A nanobody against a DUF4351 domain-containing protein

We start with a nanobody of 112 residues, whose three CDR loops lie against a mostly helical surface of a DUF4351 domain-containing protein from a Chloroflexota bacterium. Every structure and binding effect here is predicted by computation, and none is measured.

Here is the target: MDEMLRNTPAYQKILKEGRAEGLEEGLEKGLEKGLEVGRQETLQRELQRQREALLDVIRARFPKIVRQAKKQVASIEDTSILLHLIIKMTTVPTAEEATQLLLDANEDEEQS

And here is the starting binder: EVQLVESGGGLVQAGGSLRLSCVASGITLSNGFMAWYRQPPGNERDWVATIISRGTFYADSVKGRFTVSRDNAKNTLYLQMNSLEPEDTATYYCWDIINRIWGQGTLVTVSS

In silico complex, binder last:
């Protein structure tokens, strides 16, 4: 490598500008990735909280269906669907209707 | 005799606050499988809020303005309603999810 060329003011300015641009781009991409990872972790915590809440309602009202319901509830990846199920599960009168609610919610998730 | 009795309703101006109470007698409020519903004049009963063992859930229309809580020592469920709007006008009912018992309701009127 040419030692004299690297010592010129023009070369050192190009290096400094290139390092500054690389740092700025890296910081922007790192922030975007960090925000996306944080958003996904928040979503996963909320999904788990709602799944556990739904199972608590099912366990309290329809204990006979809890084992089959665990798998169906675990497969739901949409917080709006889970909240809807929590609300409906608090008022449905029978275990058969509770089972149908879970089946319908899994069909909706597969289609979306 | 088993019953739920709501109180604390009344006339309030928009922007105001009310706290509703639901006192259980003849039963012990369980580990928090309770809900609040409301019925606007001439309309169907709508879900407002649910408190269960793992947390609280709110309808989008009341989120951030209403807070459900309970006092097990007093056998009482509460609904704190802040920043009331005319659309909040309704008869408010408590619902025991496990025992499947409705209260008699308490009227809330929010004037502009």
């Amino acid at each position: 490598m040419d030692e004299m060329l690297r010592n010129t003011p023009a070369y050192q300015k190009i290096l400094k500008e290139g390092r500054a641009e690389g740092l700025e781009e890296g910081l922007e991409k790192g922030l975007e990735k960090g925000l996306e990872v944080g958003r996904q972790e928040t979503l996963q915590r909320e999904l788990q909280r709602q799944r556990e809440a739904l199972l608590d309602v099912i366990r309290a009202r329809f204990p006979k269906i809890v084992r089959q319901a665990k798998k169906q509830v675990a497969s739901i990846e949409d917080t709006s669907i889970l909240l809807h199920l929590i609300i409906k599960m608090t008022t449905v009168p029978t275990a058969e209707e509770a089972t149908q609610l879970l089946l319908d919610a899994n069909e909706d998730e597969e289609q979306s | 005799e088993v019953q739920l009795v709501e109180s604390g309703g009344g006339l309030v101006q928009a922007g105001g606050s009310l706290r509703l109470s639901c006192v259980a007698s003849g039963i012990t409020l369980s580990n928090g499988f309770m809900a609040w519903y409301r019925q606007p004049p001439g309309n169907e009963r709508d879900w407002v809020a649910t408190i269960i063992s793992r947390g609280t859930f709110y309808a989008d229309s009341v989120k951030g303005r209403f807070t459900v809580s309970r006092d097990n020592a007093k056998n009482t469920l509460y609904l704190q309603m802040n920043s009331l709007e005319p659309e909040d006008t309704a008869t408010y009912y408590c619902w025991d999810i496990i025992n499947r018992i409705w209260g008699q309701g308490t009227l809330v009127t929010v004037s502009s």

Numbering runs sequentially along each chain, with no antibody scheme. From CDR1, Phe33 rests on the target's Asp56, Val57 and Ala60. In CDR2, Ser53 and Arg54 make polar contacts with that same aspartate, while Ile52 and Phe57 cover largely nonpolar surface, as does framework Trp47. In CDR3, Trp95, Ile97, Ile98 and Arg100 meet the target around its Ala60, Arg61 and Thr90. This is our first template, meaning the best design so far, on which each new design is built.

If Phe57Ile is made in CDR2, binding is predicted to be poorer. The phenylalanine spans the target's Arg49, Ala53, Leu83 and Ile86, whereas isoleucine reaches only Ile86. The binder's Ile52 also loses target Val57, and Ser53 its hydrogen bond to target Asp56. A broad ring may help seat the whole loop, and it stays in the template.

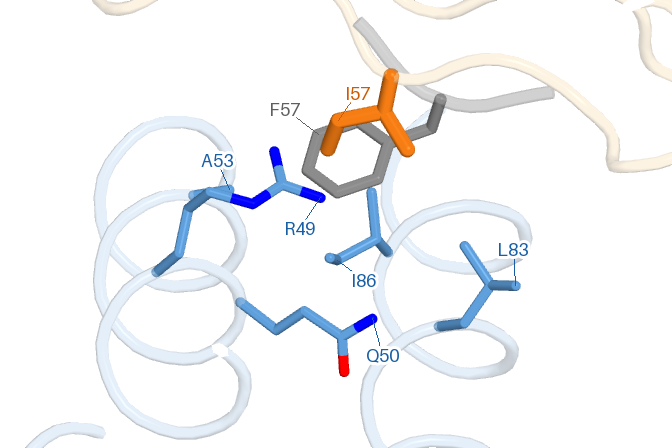
Phe57Ile, with the old side chain in gray, the new one in orange, and target Arg49, Gln50, Ala53, Leu83 and Ile86 in blue. Throughout, dashed lines are the polar contacts of just the one model drawn; the text goes by what most predictions agree on, which may be fewer bonds.

Computed affinity following Ile97Gly, in CDR3, turns out lower. Isoleucine lies against the target's Arg61 and Thr90, with a backbone hydrogen bond to the arginine, while glycine hardly reaches either. The binder's Trp95, Ile98 and Arg100 lose contacts too, suggesting that an empty space and a more flexible backbone unsettle the loop.

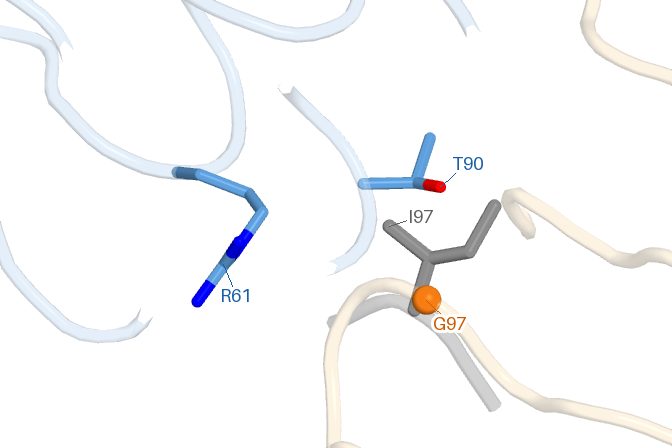
Ile97Gly beside target Arg61 and Thr90.

With Phe33Leu in CDR1 and Arg54Tyr in CDR2, the target is predicted to be engaged far less well than by the template. The pair removes both the ring over target Asp56 and the salt bridge to it. The design has no reliable pose, so we cannot describe new contacts or divide the blame.

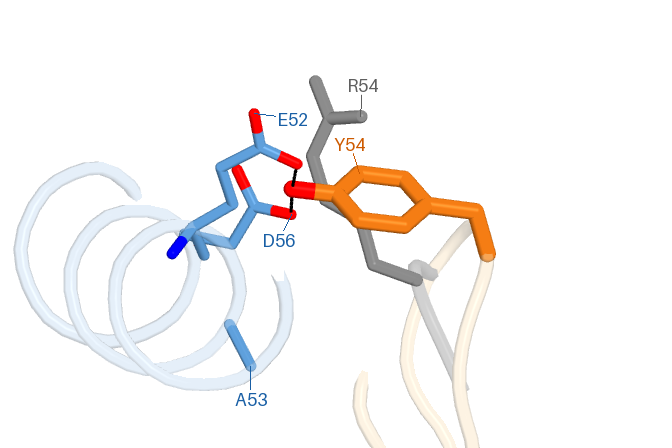
Arg54Tyr beside target Glu52, Ala53 and Asp56.

The binder is next modified through Arg54Tyr and, in CDR3, Ile98Leu, and its modelled affinity falls sharply. Tyrosine cannot replace the charge that paired with target Asp56, and leucine reshapes the side chain that met target Ala60. Either could matter, and where this design sits is uncertain.

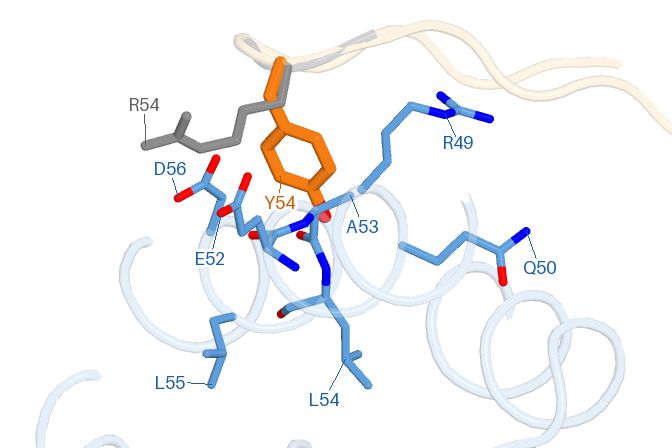
Arg54Tyr laid onto the template's pose, along the target from Arg49 to Asp56.

If Trp95Asn and Ile98Tyr are made together in CDR3, binding is expected to be much poorer. The tryptophan donates a hydrogen bond to the backbone of target Thr90 and leans on Thr91 next to it. Asparagine offers far less reach and surface, but without a dependable pose, and with the contact at target Ala60 also altered, that explanation is tentative.

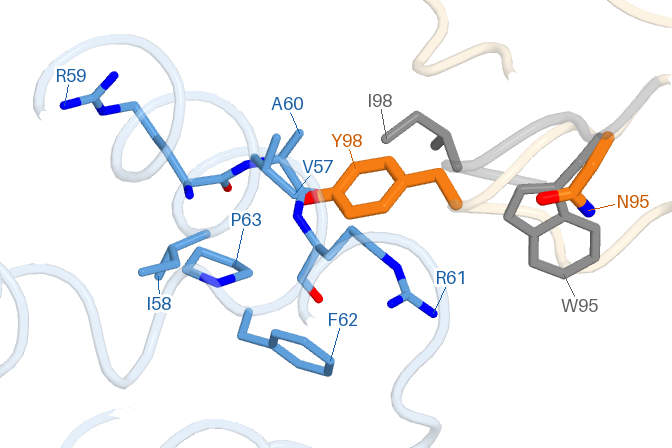
Ile98Tyr and Trp95Asn laid onto the template's pose, with the target from Val57 to Pro63.

Predicted affinity following Phe33His alone turns out lower. Histidine keeps the contact with target Ala60 and hydrogen-bonds to target Asp56, but no longer covers target Val57, and the binder's Arg54 loses its salt bridge. The new polar bond apparently does not repay those losses.

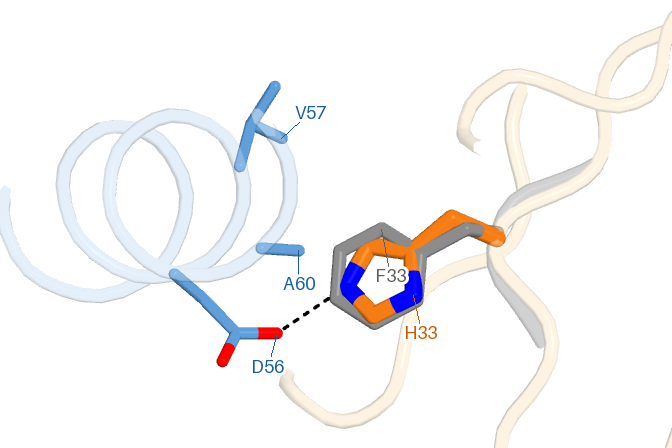
Phe33His beside target Asp56, Val57 and Ala60.

With Ile98Arg in place, predicted binding is weaker than the template's. A nonpolar contact with target Ala60 is exchanged for a long, positive side chain near target Arg61. Repulsion is plausible, though the placement is too uncertain to show it, and losing the isoleucine's shape may be enough.

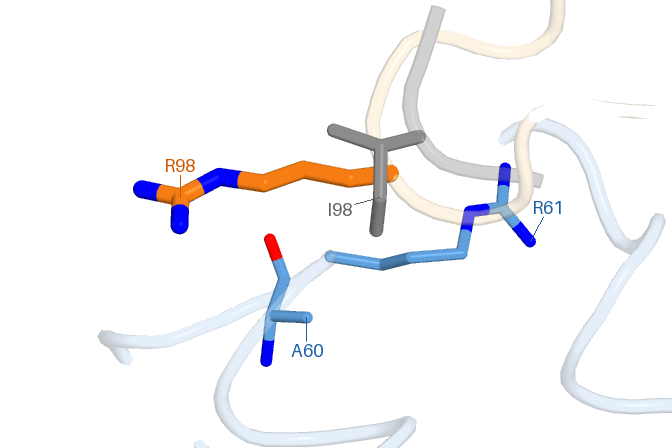
Ile98Arg beside target Ala60 and Arg61.

The binder is now changed through Ile97Glu, and its computed affinity falls steeply. We might expect glutamate to pair with target Arg61, but no trustworthy pose emerges. The isoleucine fits against that arginine and target Thr90, and a carboxylate there may have to shed water without finding a well-placed partner.

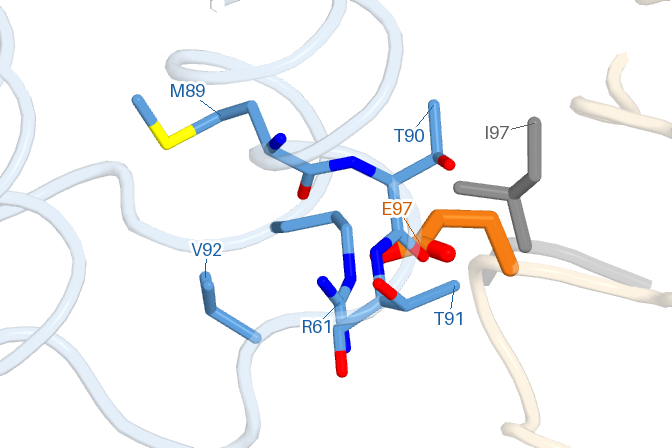
Ile97Glu laid onto the template's pose, near target Arg61, Thr90 and Thr91.

If Phe33Ile and, in CDR2, Ser53Met are made, binding is predicted to be far poorer. Both original residues meet target Asp56, one with its ring and the other through a hydrogen bond. The replacements offer neither ring nor hydroxyl, but their separate effects and their contacts remain unresolved.

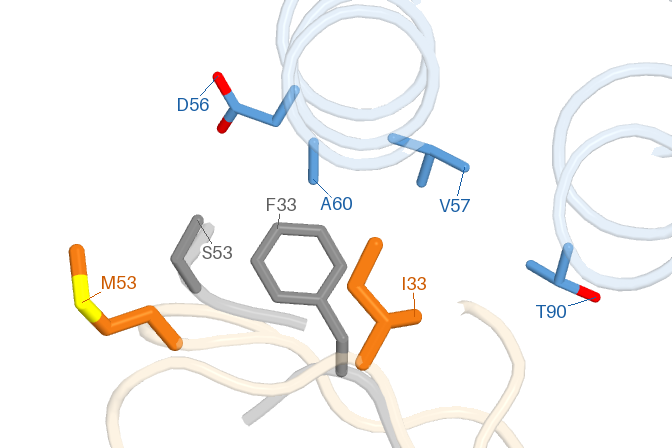
Phe33Ile and Ser53Met laid onto the template's pose, with target Asp56, Val57, Ala60 and Thr90.

Modelled affinity following Phe33Asn and, in CDR3, Arg100Ile turns out much lower. The arginine sits close to the like charge of target Arg61, while hydrogen-bonding to the backbone of target Pro93. Isoleucine removes both the charge and the donor, and asparagine gives up the CDR1 ring. With no clear pose, we cannot weigh these changes separately.

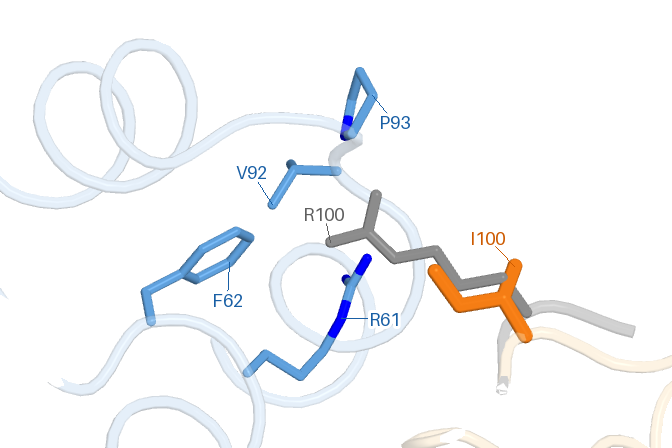
Arg100Ile beside target Arg61, Phe62, Val92 and Pro93.

With Ile98Tyr alone in place, the target is expected to be engaged less well than by the template. Tyrosine still rests on target Ala60, and the binder's Arg100 gains contact with target Arg61, including a hydrogen bond to its backbone. Over in CDR2, however, Ile52 loses target Val57 and Ser53 its bond to target Asp56. The larger ring may shift how the whole binder sits.

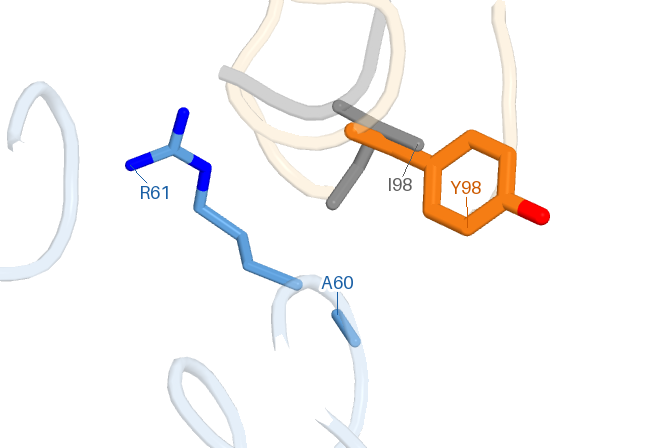
Ile98Tyr beside target Ala60 and Arg61.

The binder is next modified through Ile97Val, and its predicted affinity rises. Valine keeps the packing against target Arg61 and Thr90, though the backbone hydrogen bond goes, and the binder's Arg100 now leans on target Pro93 instead of bonding to it. Taken with glycine and glutamate, this suggests a site suited to a compact, nonpolar side chain. This design becomes the template.

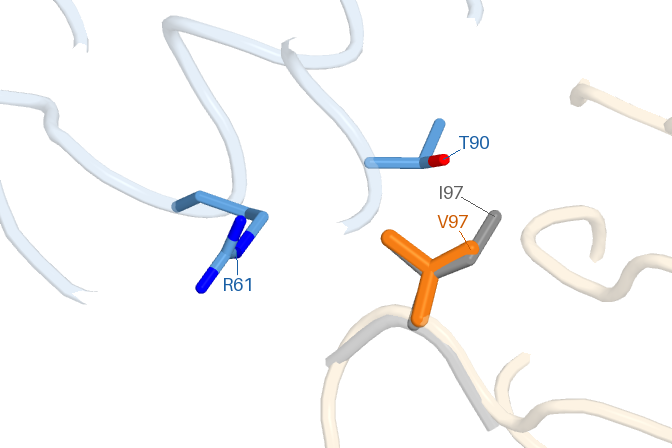
Ile97Val beside target Arg61 and Thr90.

If Ile98Val is made next door, binding is expected to be far poorer. In this template the isoleucine only grazes target Ala60 and Arg61. Valine still brushes the alanine, and the binder's Arg100 regains its bond to the backbone of target Pro93. These contacts do not explain so large a loss.

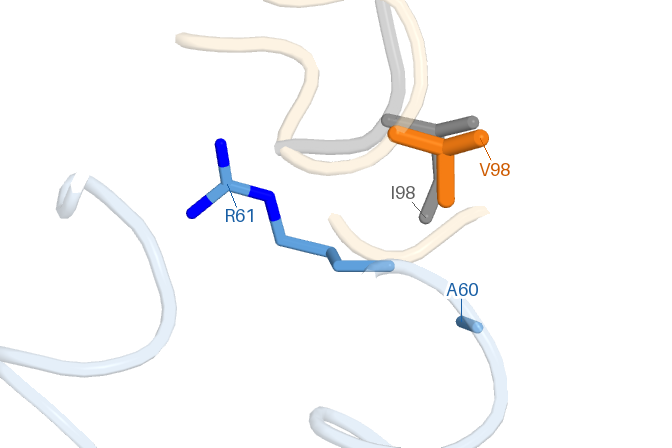
Ile98Val beside target Ala60 and Arg61.

Computed affinity following Gly32Tyr in CDR1 and Arg100Gln in CDR3 turns out higher. Where arginine touched target Pro93 and brought a positive charge near target Arg61, neutral glutamine lies against Arg61 and hydrogen-bonds to it and to the backbone of target Thr90. Binder position 32 makes no lasting target contact before or after. The glutamine offers the readier explanation, but tyrosine could influence its own loop, so the credit belongs to the pair. Both enter the template.

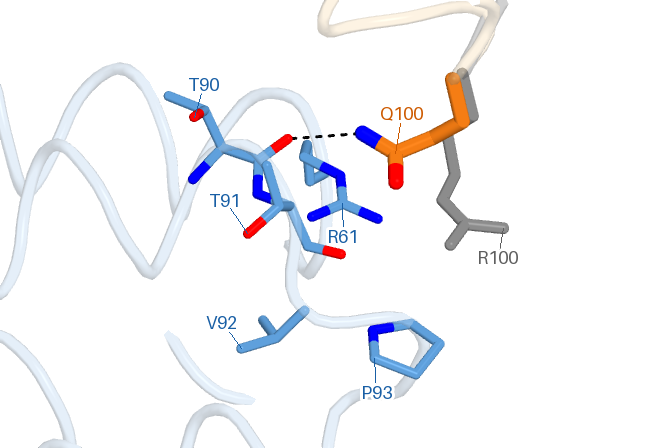
Arg100Gln beside target Arg61 and Thr90 through Pro93.

With Arg54Gln in place, the target is predicted to be engaged about as well as by the template. The arginine here forms salt bridges with target Glu52 and Asp56, but also lies near target Arg59. Glutamine touches the target's Glu52 and Ala53 and hydrogen-bonds to its Asp56. Lost attraction may be balanced by that bond and by relief from repulsion. The template keeps its arginine.

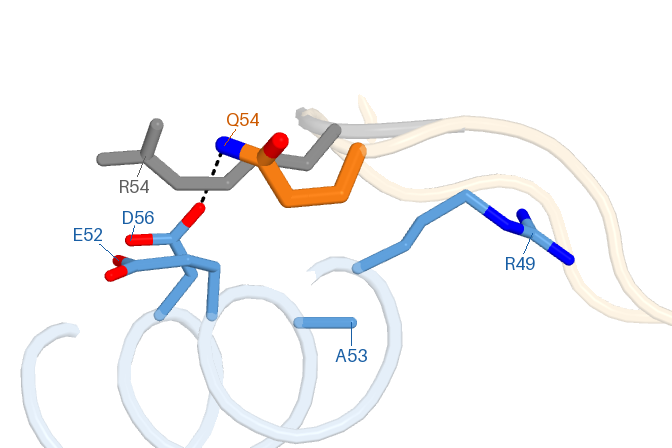
Arg54Gln beside target Arg49, Glu52, Ala53 and Asp56.

The binder is then changed through Trp95Tyr and Ile98His, and its modelled affinity falls sharply. Tyrosine is aromatic, but may not reproduce the tryptophan's fit on target Thr90 and Thr91. Histidine meanwhile replaces an isoleucine that only skims target Ala60 yet has proved sensitive. No convincing pose emerges, and either substitution could be responsible.

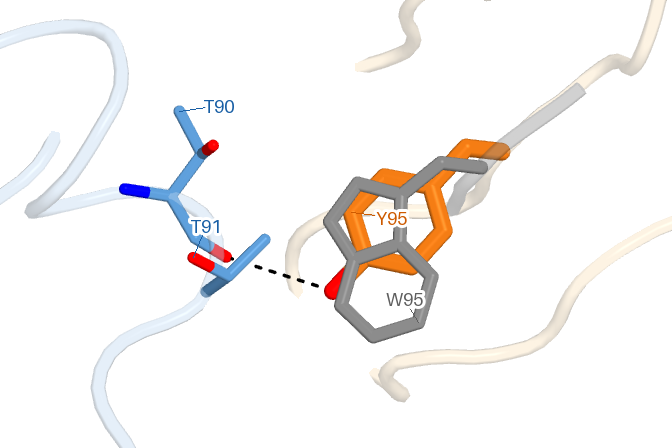
Trp95Tyr beside target Thr90 and Thr91.

If Phe33His and, in CDR2, Thr56Pro are made, binding is predicted to be poorer. Histidine scarcely meets the target's Asp56, Val57 and Ala60, which phenylalanine covered. Proline loses the threonine's backbone hydrogen bond to target Arg49, although the backbone of the binder's Arg54 picks one up. Reduced packing and a constrained loop may both contribute.

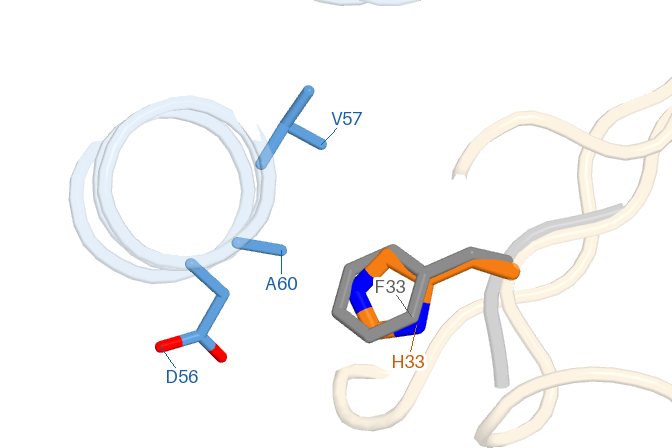
Phe33His beside target Asp56, Val57 and Ala60.

Predicted affinity following Phe33Ile and Phe57Lys turns out far lower. Both rings disappear, and a charged side chain replaces the one that covered target Leu83 and Ile86. That seems a poor match for a hydrophobic patch, though the design cannot be placed reliably and the two effects are entangled.

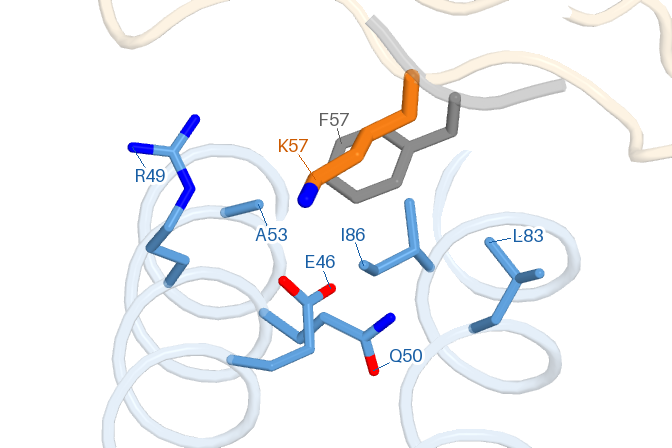
Phe57Lys near target Arg49, Ala53, Leu83 and Ile86.

With Gly55Asn in place in CDR2, the target is predicted to be engaged better than by the template. Glycine hardly reaches target Arg49, whereas asparagine has a side chain to lay against it. The binder's Arg54 loses its packing against target Glu52 and its salt bridge to target Asp56, but the new contact appears to outweigh this. The substitution is carried forward.

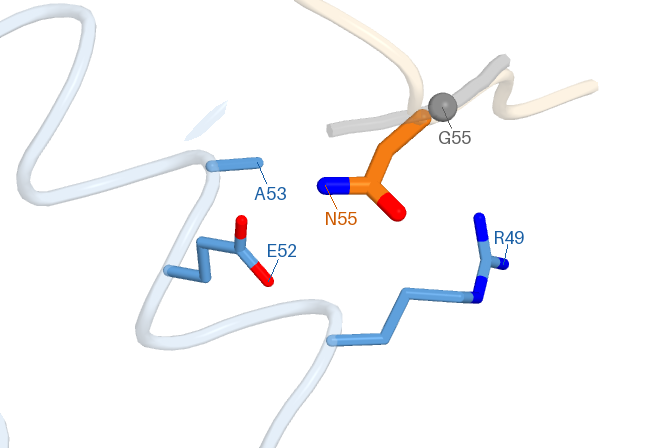
Gly55Asn beside target Arg49, Glu52 and Ala53.

The best design overall therefore carries Gly32Tyr, Gly55Asn, Ile97Val and Arg100Gln. It is predicted to bind far better than the start, with a confidently modelled interface.

Here is its sequence: EVQLVESGGGLVQAGGSLRLSCVASGITLSNYFMAWYRQPPGNERDWVATIISRNTFYADSVKGRFTVSRDNAKNTLYLQMNSLEPEDTATYYCWDVINQIWGQGTLVTVSS

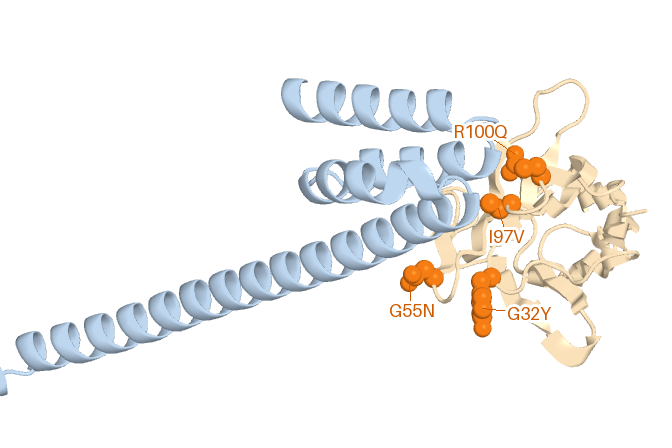
The whole final complex, with the target pale blue, the binder pale orange, and side chains that differ from the start as orange spheres.

So what does this target want? The predictions favor an aromatic core on the binder: Phe33 over target Asp56 and Ala60, Phe57 reaching from target Arg49 to Leu83 and Ile86, and Trp95 at target Thr90 and Thr91, although that tryptophan is only ever replaced alongside another substitution. The binder's Trp47 and Ile52, never varied, add nonpolar packing. In CDR3, the predictions favor compact valine at 97 and isoleucine at 98, despite how little the latter touches.

Around that core, they favor neutral, polar partners for the target's arginines: Asn55 and the backbone of Thr56 for target Arg49, and Gln100, introduced together with Tyr32, for target Arg61. Binder position 54 accepts arginine or glutamine. What they advise against is giving up the core rings, putting glycine or a negative charge at 97, and replacing the isoleucine at 98, even with something as similar as valine.